# Fitting a helical minibinder to a YqgF/RNase H-like protein

How can a pair of helices grip a greasy loop? An exposed loop offers nonpolar side chains to bury, but it also carries backbone amides and carbonyls that need hydrogen-bond partners once water is pushed aside. That was the problem posed by this site on a YqgF/RNase H-like domain-containing protein from Cyanophyceae, where a stretch rich in leucine, valine, proline and methionine lay beside a tyrosine and a partly charged helix.

Target sequence: MLLGFDPGKQKCGLAVMGLDRKLHFQVVIPSQEAIAKVGSLLDSYPISLMVMGDQTASKQWKAELRSSFPDLRIITVDERYSSEEARLRFWKIYPAQGLMKLVPLGMRSPDRPIDDIVAIILIERYLIRLISS

Starting minibinder, 92 residues: QETLEEVYRSLARRAERLDRLFEKLLEGVMSGRISPGSPEFRQYERALIRETARTLDEIRRAYRRFGDPRLRQALRYFREFRRALERFLRRQ

Backbone model:
């Protein structure tokens, strides 16, 4: 299974997905709880590697993750536009109702954090890269 | 003489068109087919800006005509969409 991780200053997203693209877990948590939550997921699921985005903040998070989990393999993928893609994904999962049908949703911010959906997208980008190689 | 129901259907079609245009632009830039600053990117940019402005004008005209509070709420949502679109385009 793959663990997706979208770190942030205040909130982090986590997702667990099989190689068959089946989603097993997703959550948004405070950043200060991220290391503990990763540990819990490594114990609960047969995770073979973590997928992260390639942004600047990833270096600090990778160092902390490697310190806490020395045997965890971490790979990075291109995360450009992942927030925009996550917004589109959110509205496909939770289709517009009532007045919201009158409004384009692609740029509209959801009423909750979607860092978990970004984590799912990062895993999917890694899986696509494997097929394309 | 356009009815209120016809206005709602028109706005729904415009919203769908805007979503399709944005999704196509996003797919193009993510895949590398469309470079920021390219003529094709600018064509999407102009279409998104123009269609958003036309939609806002339609909502304003319809609100003056019908006074429906739901049209005022739709106007608020479309203004937020325009702000988000402008932020996205400015980053490119």
């Amino acid at each position: 299974m793959l663990l997706g991780f979208d770190p942030g200053k205040q909130k982090c997203g986590l997702a667990v997905m099989g190689l068959d693209r089946k989603l097993h877990f997703q959550v948004v948590i405070p950043s200060q709880e991220a290391i503990a939550k990763v540990g819990s997921l490594l114990d609960s699921y047969p995770i073979s590697l973590m997928v992260m985005g390639d942004q600047t903040a990833s270096k600090q998070w990778k160092a902390e993750l490697r310190s806490s989990f020395p045997d965890l393999r971490i790979i990075t993928v291109d995360e450009r536009y992942s927030s925009e893609e996550a917004r589109l994904r959110f509205w496909k999962i939770y289709p517009a109702q009532g007045l919201m049908k009158l409004v384009p949703l692609g740029m509209r911010s959801p009423d909750r954090p979607i860092d978990d959906i970004v984590a799912i997208i990062l895993i999917e980008r890694y899986l696509i890269r494997l097929i394309s190689s | 003489q356009e009815t209120l129901e016809e206005v709602y259907r028109s706005l729904a079609r415009r919203a769908e068109r805007l979503d399709r245009l944005f999704e196509k632009l996003l797919e193009g830039v993510m895949s590398g087919r469309i470079s920021p600053g390219s003529p094709e990117f600018r064509q999407y940019e102009r279409a998104l800006i123009r269609e958003t402005a036309r939609t806002l004008d339609e909502i304003r005209r319809a609100y003056r005509r019908f006074g429906d509070p739901r049209l005022r709420q739709a106007l608020r949502y479309f203004r937020e969409f325009r702000r988000a679109l402008e932020r996205f385009l400015r980053r490119q």

All structures here were computed, and whether a swap helped or hurt binding was a prediction that no experiment checked.

In the starting model, the binder met the target with its first and third helices. Together they covered the target's hydrophobic stretch from Leu99 to Met107 and extended to its Tyr81 and Glu84. Each round made one swap in the template, meaning the best design so far, and was judged against it.

## The hydrophobic loop and its flanks

Round 1 changed binder Ala15 to Tyr, and the modelled interaction got weaker. The alanine, on the first helix, had rested its methyl group against target Val103 and Pro104. The variant could not be placed reliably on the target, so its contacts were unknown, but a phenol ring probably needed more room than this close approach allowed. Alanine stayed.

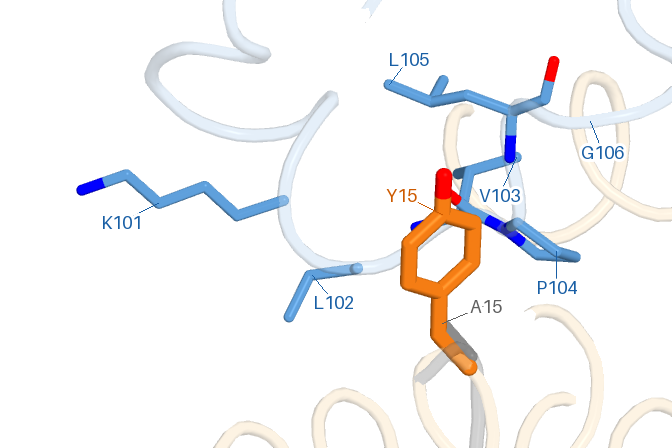
Binder Ala15 to Tyr, overlaid on the earlier design's pose near target Val103 and Pro104, with the old side chain in gray, the new one in orange and target residues in blue. These views use one predicted model apiece and draw its polar contacts as dashes; a bond that most other predictions lack is treated as absent in the text.

In round 2, swapping Ala84 to Met on the binder's third helix weakened the modelled interaction. This alanine had touched target Met107. Two methionines can pack well together, but no dependable binding geometry emerged here, perhaps because the longer chain crowded a gap that a methyl group already filled. The swap was dropped.

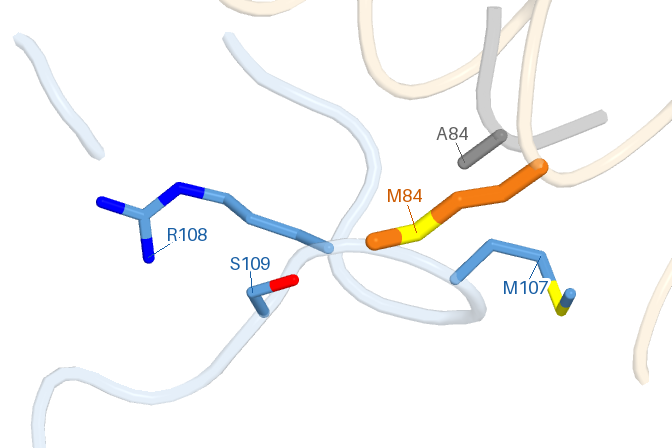
Binder Ala84 to Met, shown with target Met107, Arg108 and Ser109.

Round 3 took binder Phe88 to Asn, which also made the modelled interaction weaker. Near the end of the third helix, the phenyl ring had spanned target Tyr81, Glu84 and Met107. The variant's placement was uncertain, though a short, polar amide would be expected to cover much less of that surface. The starting design remained the template.

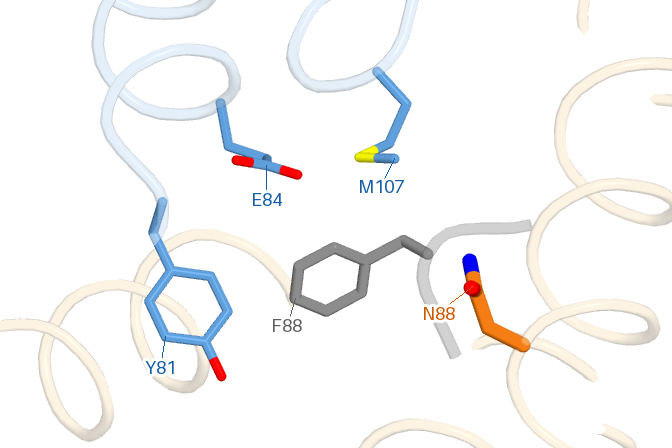
Binder Phe88 to Asn, overlaid on the earlier design's pose beside target Tyr81, Glu84 and Met107.

Round 4 changed binder Phe78 to Trp, and the modelled interaction became much stronger. From the third helix, phenylalanine had lain against target Leu102, Val103 and Pro104. Tryptophan kept the packing on Val103 and Pro104 and formed a hydrogen bond to the backbone of Leu102. An indole has an NH donor that a phenyl ring lacks, so it plausibly served both needs of this stretch, covering side chains while satisfying a carbonyl.

Other contacts shifted too and may have contributed. Binder Leu11, Asp19 and Phe22 gained packing against target Leu102, Leu105 and Leu88, respectively, while binder Phe88 lost touch with target Met107. The Trp78 design became the template.

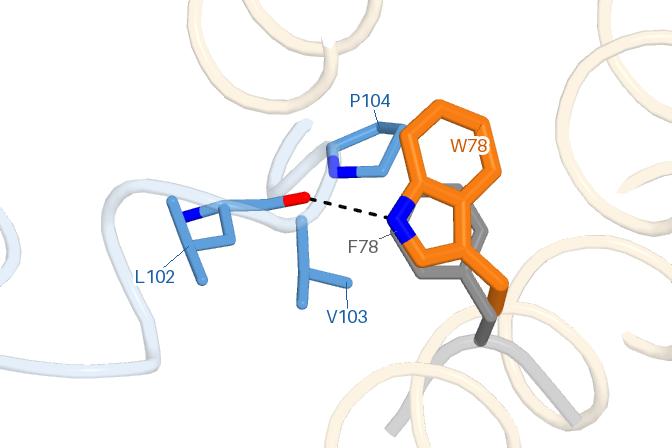
Binder Phe78 to Trp, next to target Leu102, Val103 and Pro104.

In round 5, binder Ala15 to Phe left the modelled interaction much weaker. The alanine's fit against target Val103 and Pro104 gave way to a complex too uncertain to interpret. Since phenylalanine lacks tyrosine's hydroxyl and still fared badly, the bulk of the ring was the likelier problem in both swaps. The template kept Ala15.

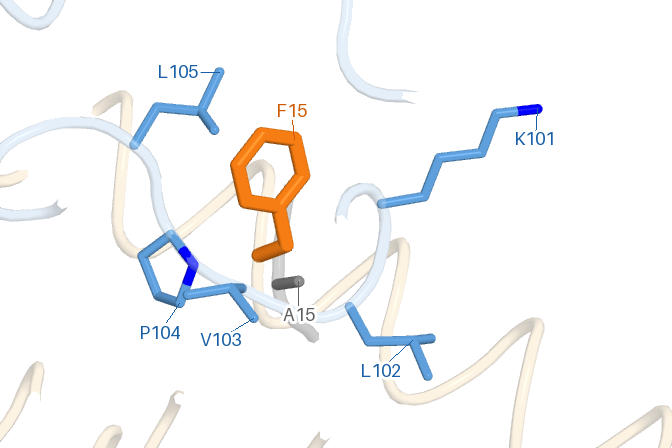
Binder Ala15 to Phe, alongside the target segment from Lys101 to Leu105.

## From the target's Tyr81 across to its loop

Round 6 swapped binder Phe88 to Trp and strengthened the modelled interaction. In the template, phenylalanine had reached only target Tyr81 and Glu84. Tryptophan held both, extended to target Met107 and donated a hydrogen bond to Glu84. A broad ring with a polar edge seemed well matched to a patch that mixed aromatic, acidic and sulfur-containing side chains. Trp88 was carried forward with Trp78.

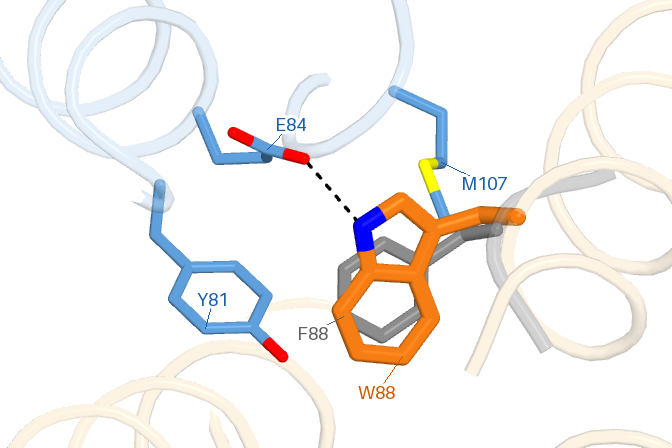
Binder Phe88 to Trp, among target Tyr81, Glu84 and Met107.

Binder Phe22 to His, in round 7, gave a weaker modelled interaction. This first-helix phenylalanine had covered target Gly106 and Met107, whereas histidine touched only Met107. Nearby, binder Asp19 lost its packing against target Leu105. Glycine has no side chain and lets a ring lie close to the backbone, and the smaller, more polar imidazole probably made a poorer cover. The swap was set aside.

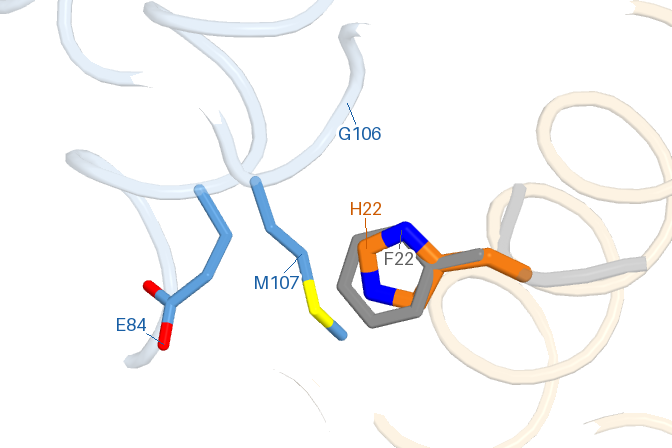
Binder Phe22 to His, with target Glu84, Gly106 and Met107.

When round 8 changed binder Asp19 to Gln, the modelled interaction weakened. From the first helix, aspartate had hydrogen-bonded to the backbone of target Leu105 and Gly106 while fitting against Pro104 and Leu105. Glutamine preserved the hydrogen bonds but lost that packing, and a new contact between binder Gln92 and target Tyr81 did not compensate. A short, charged carboxylate may have suited the loop's backbone NH groups better than a longer, neutral amide. Asp19 was retained.

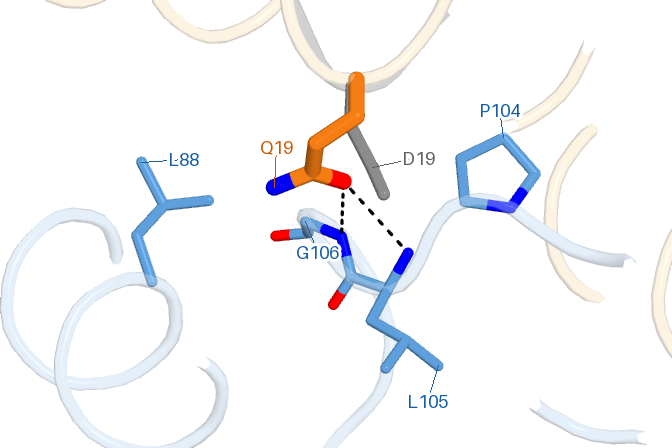
Binder Asp19 to Gln, near target Leu88, Pro104, Leu105 and Gly106.

Round 9 tried binder Leu11 to Gly, and the modelled interaction came out weaker. The first-helix leucine had leaned on target Leu102, which glycine hardly reached. Lost hydrophobic contact was a likely cause, and glycine's flexibility may also have made the helix less stable. The template was unchanged.

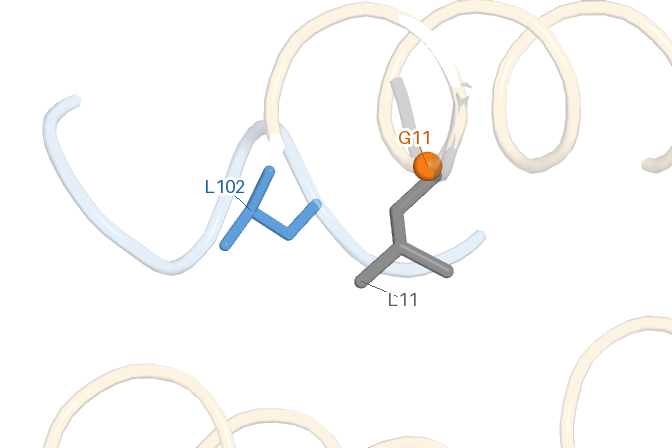
Binder Leu11 to Gly, opposite target Leu102.

With binder Leu26 to Lys in round 10, the modelled interaction grew far weaker. Leucine, farther along the first helix, had nestled against target Tyr81 and Glu84. A lysine near a glutamate might suggest a salt bridge, but the variant yielded no trustworthy pose in which to look for one. The position probably depended on branched, nonpolar bulk, and burying a charge there could have been costly. Leucine stayed.

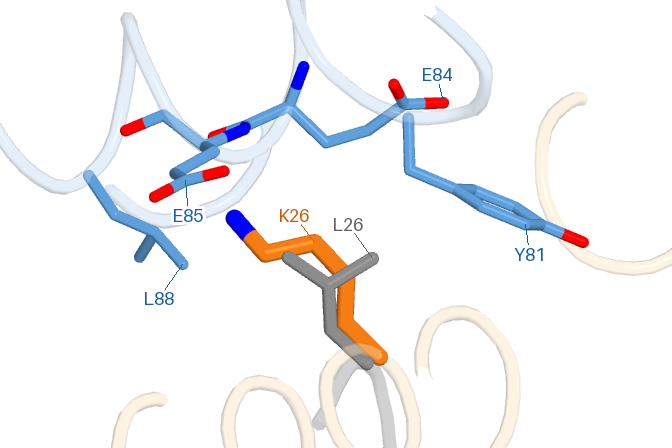
Binder Leu26 to Lys, overlaid on the earlier design's pose by target Tyr81, Glu84, Glu85 and Leu88.

## Around target Leu99 and Leu102

Round 11 changed binder Tyr8 to Phe and left the modelled interaction about the same. Either ring, early in the first helix, made contact with target Leu102. The two differ only by a hydroxyl, which therefore seemed to add little at this interface. With nothing gained, the template kept its tyrosine.

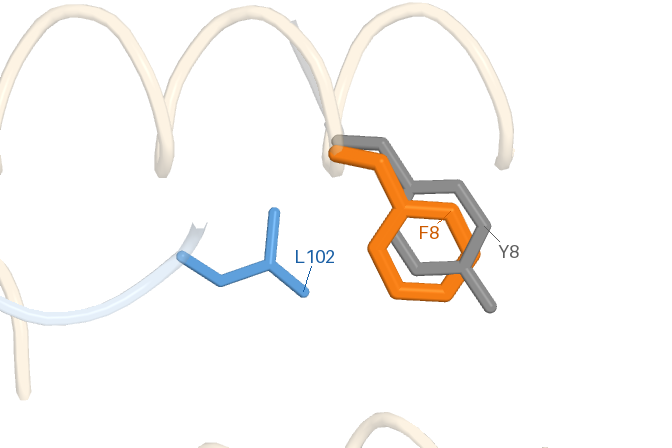
Binder Tyr8 to Phe, beside target Leu102.

In round 12, binder Arg70 to Asn made no appreciable difference to the modelled interaction. In the template, this third-helix arginine only grazed target Gly98 and Leu99, and asparagine settled against Leu99. Tolerance of such a change in length and charge suggested a peripheral position, where a closer contact need not bring any benefit. Arg70 remained.

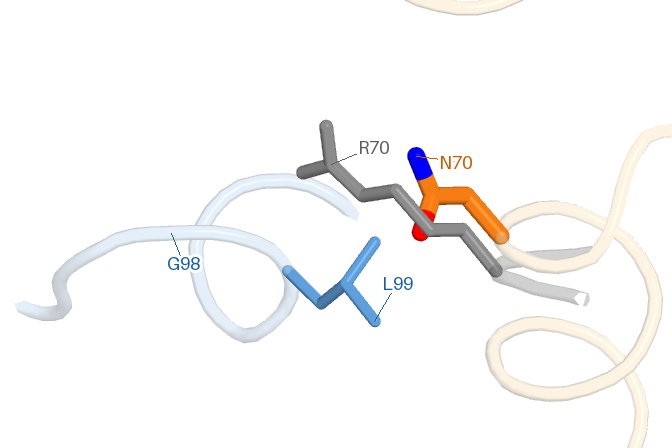
Binder Arg70 to Asn, with target Gly98 and Leu99.

## Between the target's charged helix and Met107

Round 13 swapped binder Trp88 to Leu, and the modelled interaction weakened sharply. Leucine still touched target Tyr81 and Met107, but both the packing and the hydrogen bond with target Glu84 disappeared. The first helix's contacts changed as well: binder Val29 and Met30 left target Tyr81, Met30 met target Asp78 and Arg125 instead, and binder Asp19 touched target Leu88. Hydrophobicity alone was apparently insufficient, and the indole may have helped seat this whole end of the binder. Trp88 was kept.

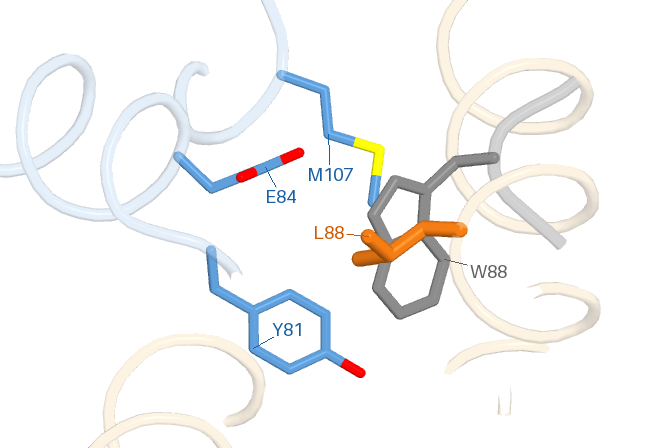
Binder Trp88 to Leu, shown with target Tyr81, Glu84 and Met107.

After binder Glu23 to Ala in round 14, the modelled interaction was essentially unchanged. The first-helix glutamate had formed a salt bridge with target Lys92 and lain against target Leu88. Alanine lost the bridge and merely brushed Leu88, while binder Gln92 gained contact with target Tyr81. Surface salt bridges often contribute little because water solvates the separated charges well, which may have been the case here. The swap was not adopted.

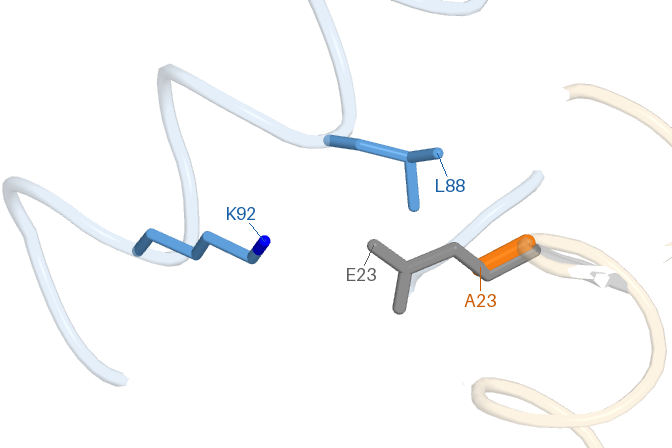
Binder Glu23 to Ala, facing target Leu88 and Lys92.

Round 15 took binder Phe22 to Tyr, producing a stronger modelled interaction. Tyrosine preserved the contacts with target Gly106 and Met107 and also reached target Leu88. Taken with the histidine result, this suggested that the position favored a full six-membered ring with a little extra reach. No hydrogen bond to the target appeared for the hydroxyl, however, and phenylalanine had touched Leu88 in an earlier model, so the contacts explained the gain only in part. Tyr22 joined the template.

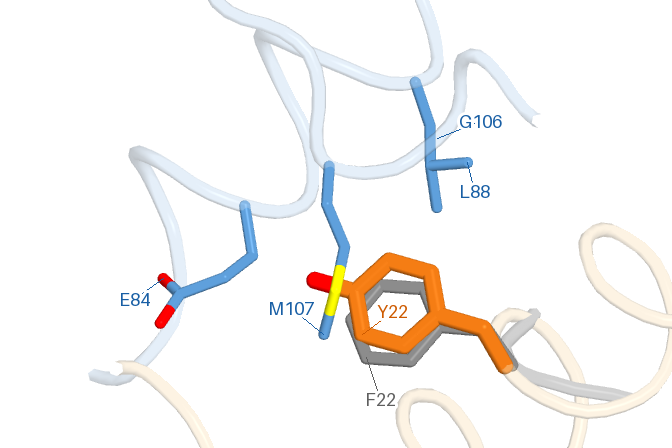
Binder Phe22 to Tyr, among target Glu84, Leu88, Gly106 and Met107.

Round 16 changed binder Phe81 to His, and the modelled interaction held roughly steady. The third-helix phenylalanine had contacted target Pro104 and Met107. Histidine kept only Pro104, and binder Tyr77 lost its contact with target Arg108. The contacts did not show why these losses cost so little, although a flat ring against the proline may have been enough. The template retained Phe81.

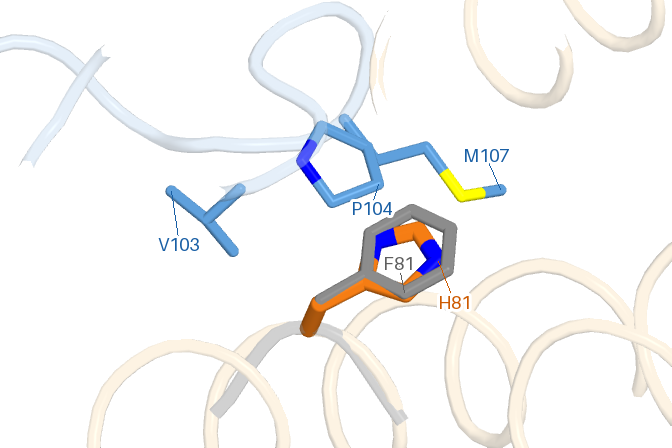
Binder Phe81 to His, near target Val103, Pro104 and Met107.

## The whole interface

The best design combined Phe22 to Tyr, Phe78 to Trp and Phe88 to Trp. Its modelled interaction was much stronger than that of the starting design, and its interface was predicted with confidence.

Its sequence: QETLEEVYRSLARRAERLDRLYEKLLEGVMSGRISPGSPEFRQYERALIRETARTLDEIRRAYRRFGDPRLRQALRYWREFRRALERWLRRQ

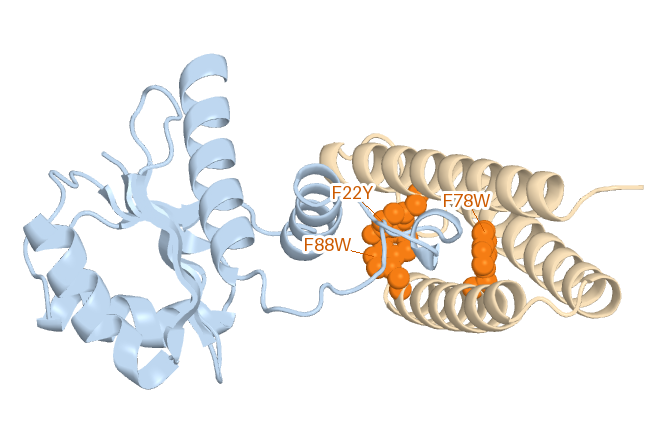
The whole final complex, with the target in pale blue, the binder in pale orange and the side chains that differ from the start as orange spheres.

The predictions favored large aromatic side chains at three binder positions. Tryptophan at 78 covered target Leu102, Val103 and Pro104 while bonding to the Leu102 backbone. Tryptophan at 88 spanned target Tyr81 and Met107 while bonding to Glu84, and tyrosine at 22 linked target Leu88 with Gly106 and Met107. Around them, the models preferred a short carboxylate at binder position 19 for the loop's backbone, leucine at 11 for target Leu102, and leucine at 26 for target Tyr81 and Glu84. Binder positions 8, 23, 70 and 81 each tolerated the one alternative tried.

The predictions argued against aromatic bulk at binder position 15 and methionine at 84, where alanine did better. They also disfavored glycine at 11, glutamine at 19, histidine at 22, lysine at 26 and smaller, nonaromatic residues at 88. Overall, they favored a binder that stayed small where its helices ran close to the loop, used broad rings where there was room, and supplied partners for the polar groups it covered.